Student: The most distinctive residue at this site is a tryptophan on one of the target's helices. The target is a cyclophilin-like domain-containing protein from Erysipelotrichaceae, and the binder is a 94-residue minibinder.

Target sequence: MKIKISDTRGNDVTCTLNESEAAHALERMLPLKTSLSDYASNEKGFMPPKKINVFGAPLANGGTEVLAYYRPWNVVMLIYGGYSEYDELYELGMPVAGQGQIRNMKGEVLIEEIY

Starting design: GNEVVKFGKDPAVVVQFNPKISEGEYAVSVIVLPKLFKKMKEAIEKNGFEIDSIAKFEYEDKETGKKYPTKALFLTVPEERKEKLKEIARKVAN

Tutor: That tryptophan is Trp73, and the target's Tyr39, Tyr70 and Tyr86 add more rings to a site the binder meets mostly with its strands. All structures and outcomes here are computed, so every statement about binding is a prediction.

Student: How does the Ala27Met design fare against the running best, for now the starting design?

Tutor: It is predicted to fare worse. Ala27, on binder strand 3, rests against the target's Trp73. With methionine there is no reliable model of the complex, perhaps because the longer chain lacks room beside the ring.

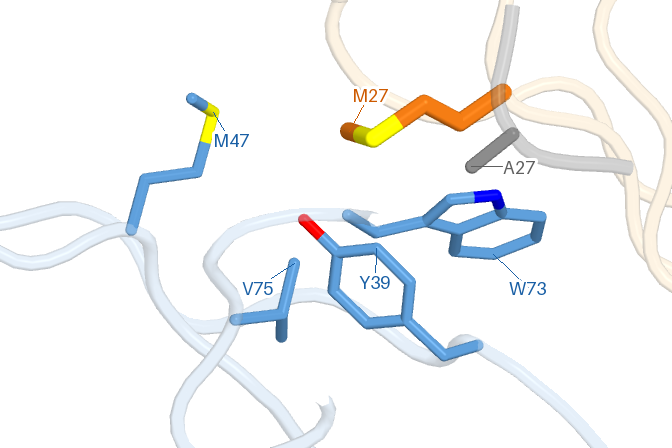
Ala27Met near the target's Tyr39, Met47 and Trp73, with the old side chain gray, the new one orange and target residues blue. Each close-up shows one of several predicted models, with close polar atoms joined by dashes; the discussion ignores those that don't recur across predictions.

Student: What's the binding verdict on Glu60Asp?

Tutor: Indifferent: no real change is predicted. On binder strand 4, the shorter acid keeps the salt bridge to the target's Arg103, while a backbone hydrogen bond to the target's Ser41 disappears at little apparent cost. Glu60 stays.

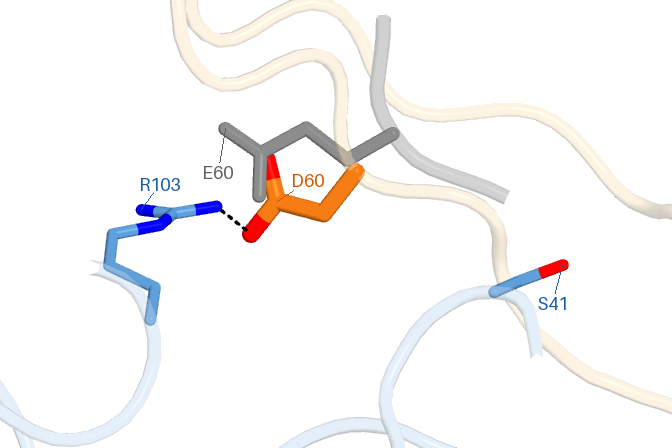
Glu60Asp with the target's Ser41 and Arg103.

Student: Do Asn18Val and Phe57Lys together strengthen or weaken binding?

Tutor: They are predicted to weaken it. Val18, on binder strand 2, still touches the target's Tyr39. On strand 4, Lys57 trades phenylalanine's contacts with the target's Ala40 and Tyr83 for a hydrogen bond to Asn42 and a salt bridge to Glu43. Meanwhile the binder's Pro19 leaves the target's Ser37 and Tyr39, and its Ile21 leaves Trp73. That lost packing may explain the result, and neither mutation is kept.

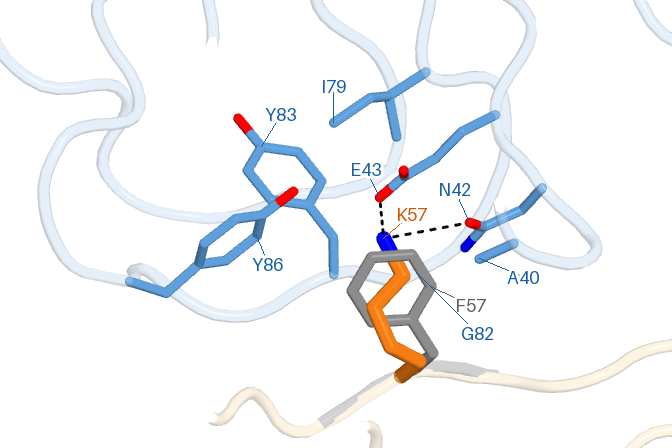
Phe57Lys among the target's Ala40, Asn42, Glu43 and Tyr83.

Student: What happens to affinity with Glu60Asp and Phe74Pro?

Tutor: Predicted affinity falls sharply, and the binder has no trustworthy placement. Glu60Asp alone changes little, so suspicion falls on Phe74Pro. Phe74, on binder strand 5, nestles among the target's Tyr70, Trp73 and Tyr86. Proline removes that aromatic ring and may also distort the strand.

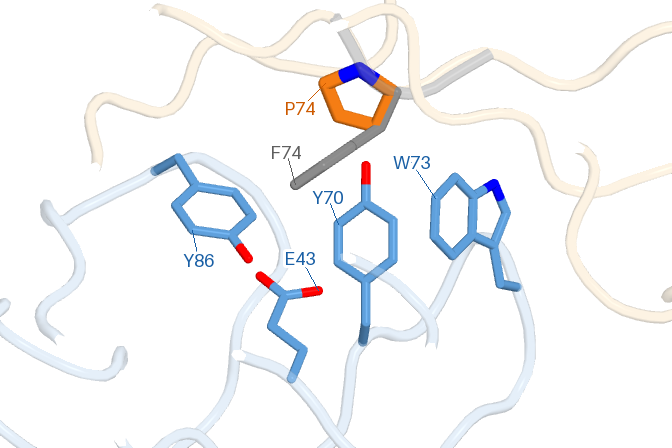
Phe74Pro beside the target's Tyr70, Trp73 and Tyr86.

Student: Is Asp52Phe with Phe57Lys an upgrade?

Tutor: Yes, a predicted upgrade, and it becomes the running best. On binder strand 4, Phe52 gives up aspartate's hydrogen bond to the target's Trp73 but stays against Pro72, whose nonpolar ring plausibly suits an aromatic partner. Lys57 again reaches the target's Asn42 and Glu43. Since Phe57Lys appears in both a weaker and a stronger design, its own contribution is uncertain.

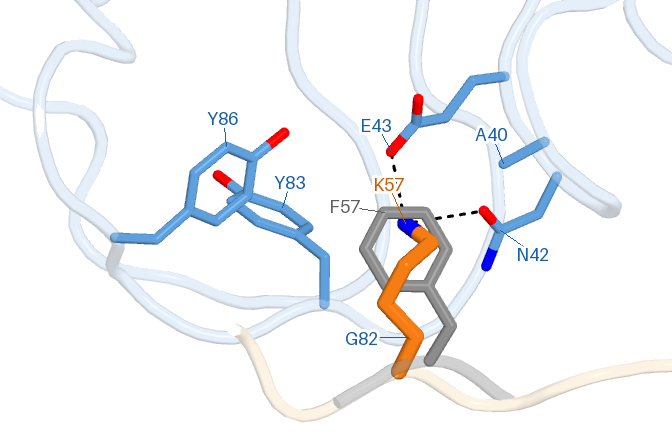
Phe57Lys with the target's Ala40, Asn42, Glu43 and Tyr83.

Student: Relative to the running best, is Ala55Thr tighter or looser?

Tutor: Looser, by prediction. On binder strand 4, threonine keeps alanine's contact with the target's Tyr86 and adds a hydrogen bond to the Ser84 backbone. But the binder's Lys56 loses its backbone pairing with Ser84, and its Gln16 lets go of Tyr39, though its Ile21 gains the target's Met47. The branched side chain may nudge the binder out of position.

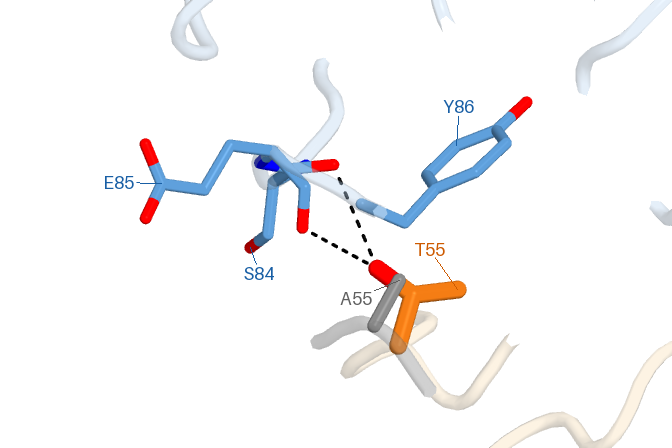
Ala55Thr next to the target's Ser84 and Tyr86.

Student: How does Ile31Phe compare with the running best?

Tutor: It is predicted to fare far better, and it carries forward. Ile31, on binder strand 3, only grazes the target's Ala40, whereas phenylalanine settles against it. The larger ring probably fills spare room over this small residue. The gain comes even though the binder's Gln16 and Asn18 lose interactions with the target's Tyr39, and its Lys56 loses the backbone pairing with Ser84.

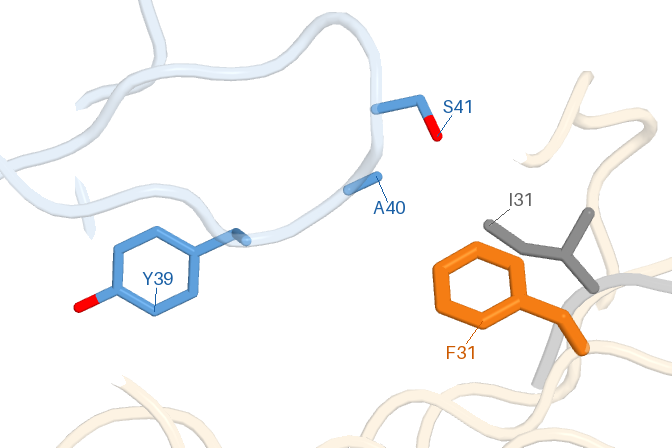
Ile31Phe beside the target's Tyr39, Ala40 and Ser41.

Student: What's the verdict on Phe52Asp with Phe74Pro?

Tutor: Unfavorable: much weaker predicted binding. The binder's Asp52 regains its hydrogen bond to the target's Trp73, but Pro74 touches only Trp73, abandoning Tyr70 and Tyr86. The binder's Ser53 also loses its hydrogen bond to Tyr70 and its contact with Tyr86, and its Lys57 releases Asn42. The mutations aren't separated here, but both Pro74 designs suggest that this aromatic cluster needs its phenylalanine.

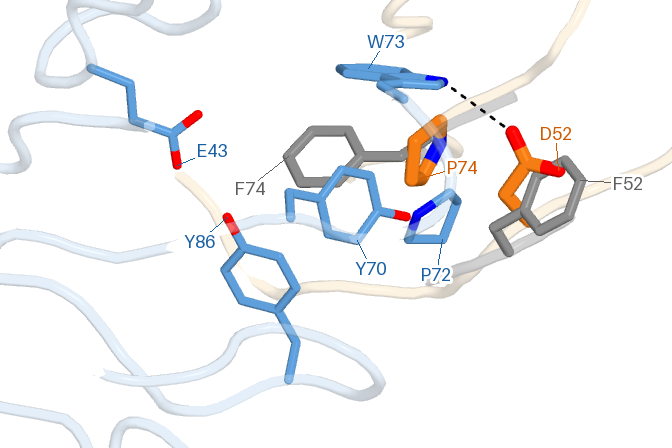
Phe74Pro and Phe52Asp with the target's Tyr70, Pro72, Trp73 and Tyr86.

Student: Would Phe52Leu with Ser53Ile strengthen or weaken binding?

Tutor: The pair is predicted to weaken it greatly. The binder's Leu52 merely brushes the target's Tyr70, Pro72 and Trp73. Next along strand 4, Ser53 hydrogen-bonds to the target's Tyr70 and the Asp87 backbone. Isoleucine still touches Tyr70 and Tyr86 but has no hydroxyl for those bonds, and the binder's Ala55 slips off Tyr86. Both mutations may contribute.

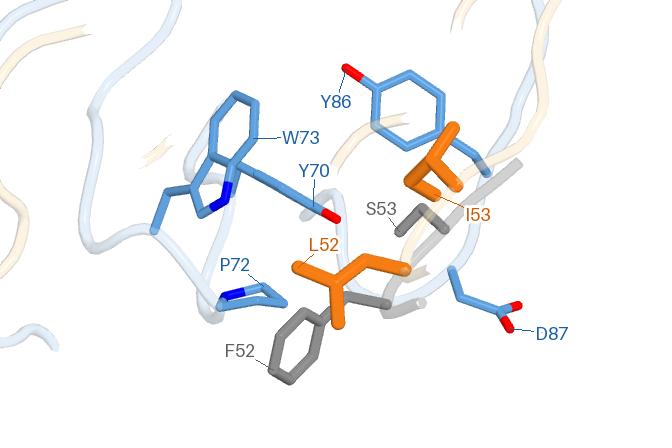
Ser53Ile and Phe52Leu near the target's Tyr70, Pro72, Tyr86 and Asp87.

Student: What does Ala55Ile do to affinity?

Tutor: Computed affinity drops steeply. The binder's isoleucine touches the target's Tyr86 just as alanine does, so the contacts don't explain it. Taken with the threonine result, it suggests a space too tight for added bulk.

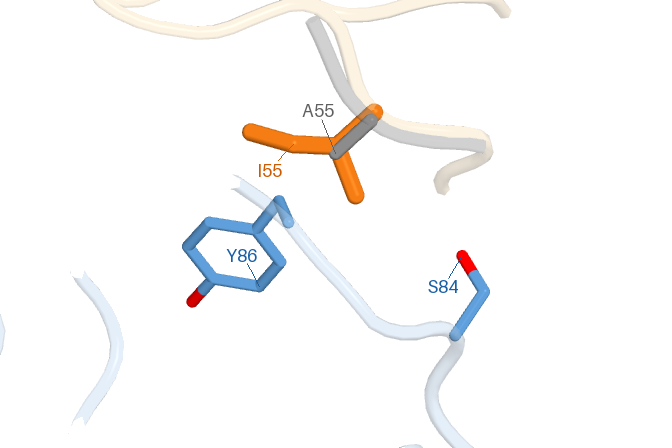
Ala55Ile beside the target's Ser84 and Tyr86.

Student: Is Ala55Tyr with Glu60Tyr an upgrade?

Tutor: No, a large predicted downgrade. The binder's Tyr55 still meets the target's Tyr86. Its Tyr60 keeps the backbone bond to Ser41 but, being uncharged, forfeits the salt bridge to Arg103. The binder's Gln16 also loses its bond to the target's Asp38 backbone. Crowding at position 55 would fit the earlier designs, though the lost charge could matter too.

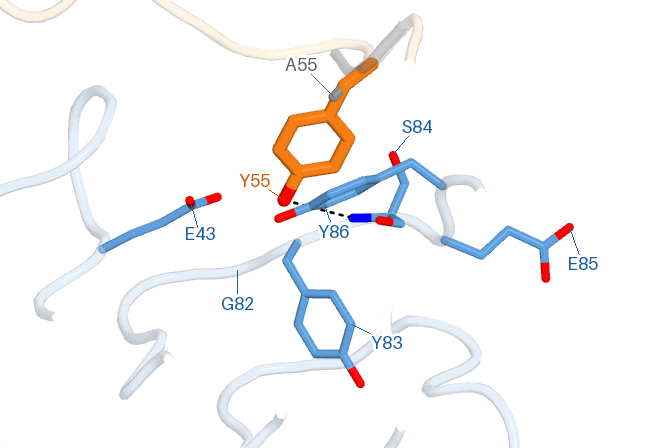
Ala55Tyr among the target's Tyr83, Ser84, Glu85 and Tyr86.

Student: Is the design with Phe52Leu and Lys62Glu a tighter or looser binder?

Tutor: It is expected to be looser. The binder's Leu52 keeps contact with the target's Pro72, though with a smaller side chain. In the running best, Lys62 on a binder loop forms a salt bridge with the target's Asp38. Glutamate reverses the charge and finds no lasting partner. Either change could be responsible.

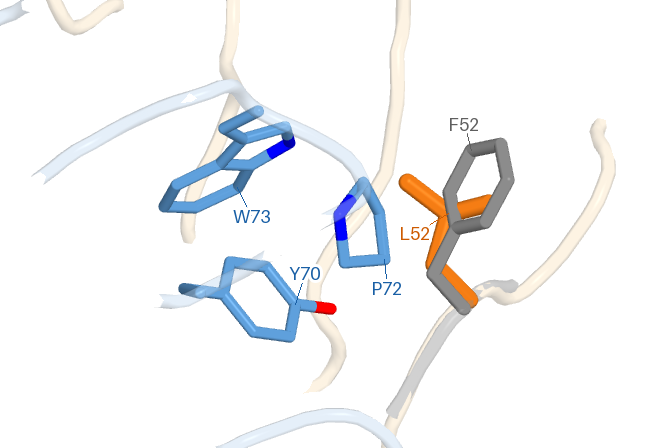
Phe52Leu with the target's Tyr70, Pro72 and Trp73.

Student: How do Ser29Ile and Ser53Tyr fare together?

Tutor: Far worse in the prediction, with no dependable bound arrangement. Ser29, on binder strand 3, hydrogen-bonds to the target's Tyr39 backbone, which isoleucine's side chain cannot do. Tyrosine at binder position 53 may be too large for serine's niche by the target's Tyr70, Tyr86 and Asp87. Their effects can't be separated.

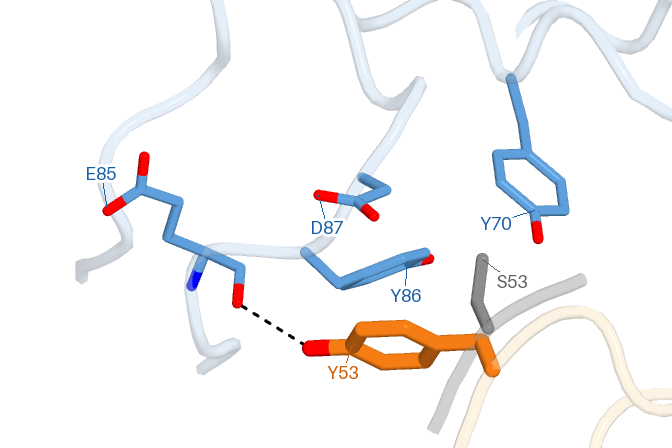
Ser53Tyr near the target's Tyr70, Tyr86 and Asp87.

Student: What's the verdict on Ile21Val with Ser29Asn?

Tutor: Favorable: stronger predicted binding, making this the running best. Val21, on a binder loop, retains isoleucine's contact with the target's Trp73. Where Ser29 bonds to the target's Tyr39 backbone, Asn29 bonds to the Ala40 backbone and rests against that residue. The binder's Gln16 moves its hydrogen bond from Asp38 to Ala40, and its Phe31 gains the target's Ser41. A closer fit around Ala40 is a plausible reason, though neither mutation is tested alone.

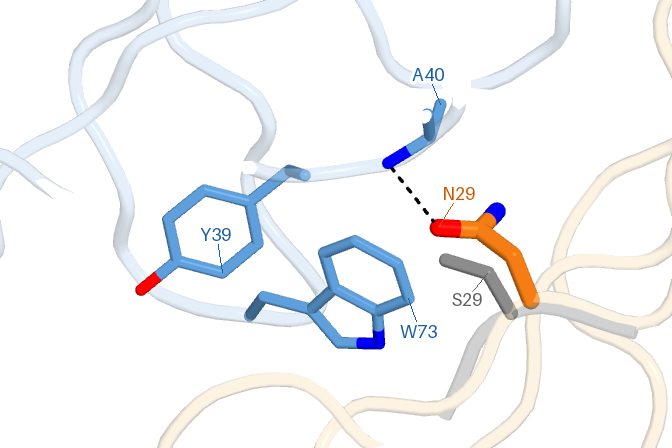
Ser29Asn beside the target's Tyr39, Ala40 and Trp73.

Student: Do Ala27Phe and Asn29Pro strengthen or weaken binding?

Tutor: They are predicted to weaken it severely, leaving no credible model of the complex. Both sit on binder strand 3. Phenylalanine may crowd the target's Trp73, as methionine may at the same position. Proline cannot make asparagine's hydrogen bond to the target's Ala40 and tends to disrupt strands.

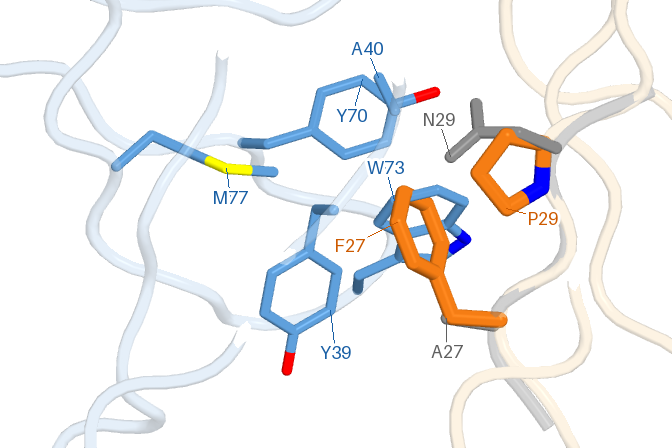
Ala27Phe and Asn29Pro laid onto the earlier design's pose, near the target's Tyr39, Ala40 and Trp73.

Student: What happens to affinity with Val21Ile and Asn29Asp?

Tutor: Modelled affinity falls a long way. The binder's Ile21 touches the target's Trp73 as valine does. Asp29 stays against the target's Ala40 but loses the backbone hydrogen bond, and the binder's Phe31 loses Ser41. Asparagine can donate a hydrogen bond, while charged aspartate can only accept one. With Ile21 tolerated in earlier designs, aspartate is the likelier cause.

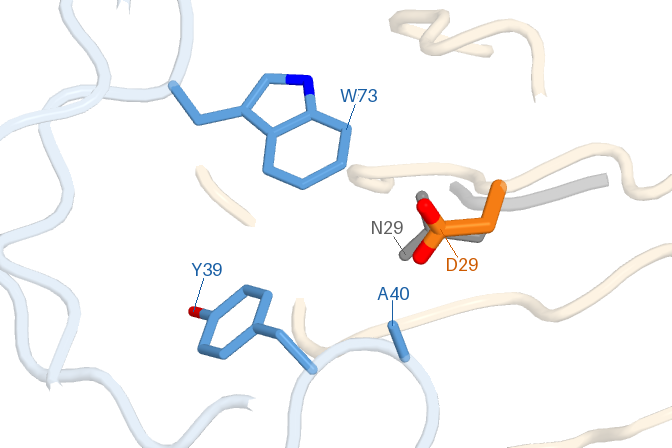
Asn29Asp with the target's Tyr39, Ala40 and Trp73.

Student: Is Asn18Trp with Ser53Asp an upgrade?

Tutor: No, a major predicted downgrade, and the binder's position becomes uncertain. Tryptophan may be too bulky where the binder's Asn18 meets the target's Tyr39. Aspartate replaces the hydroxyl of the binder's Ser53 with a negative charge near the target's Asp87, which could repel it. Either might be to blame.

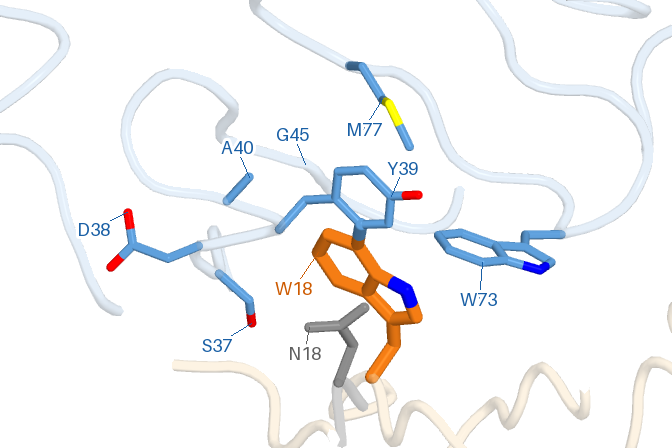
Asn18Trp near the target's Ser37, Asp38, Tyr39 and Ala40.

Student: Which design is best overall?

Tutor: The one carrying Ile21Val, Ser29Asn, Ile31Phe, Asp52Phe and Phe57Lys. It is predicted to bind far better than the starting design, and its interface is modelled with confidence.

Final design: GNEVVKFGKDPAVVVQFNPKVSEGEYAVNVFVLPKLFKKMKEAIEKNGFEIFSIAKKEYEDKETGKKYPTKALFLTVPEERKEKLKEIARKVAN

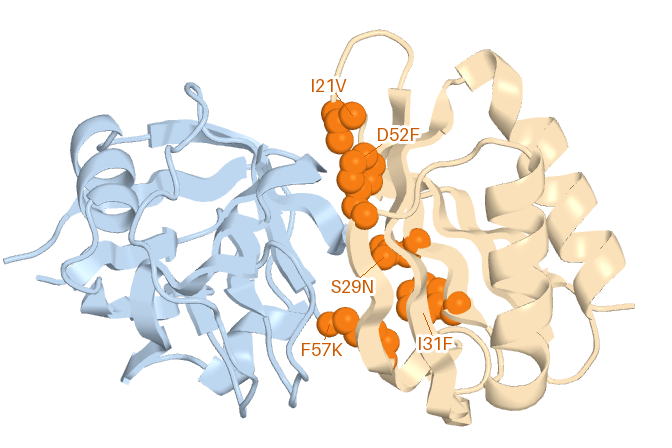
The whole final complex, with the target pale blue, the binder pale orange and side chains that differ from the start as orange spheres.

Student: So what does this target want from a binder?

Tutor: The predictions favor matching side-chain size to the available room. On the binder, that means Phe74 among the target's Tyr70, Trp73 and Tyr86, and Phe31 over Ala40 and Ser41, the clearest gain from a single mutation. Small alanines suit binder positions 27 and 55, which face Trp73 and Tyr86.

They also favor neutral hydrogen-bonding side chains: the binder's Ser53 for the target's Tyr70 and Asp87, and its Asn29 for the Ala40 backbone. The binder's Phe52 against Pro72, Lys57 by Asn42 and Glu43, and Val21 against Trp73 belong to the best design, but like Asn29 they each arrive with another mutation.

The predictions argue against added bulk at binder positions 27 and 55 and against proline at 74. From paired mutations only, they also discourage proline at 29, aspartate or large nonpolar side chains at 29 and 53, and valine or tryptophan at 18.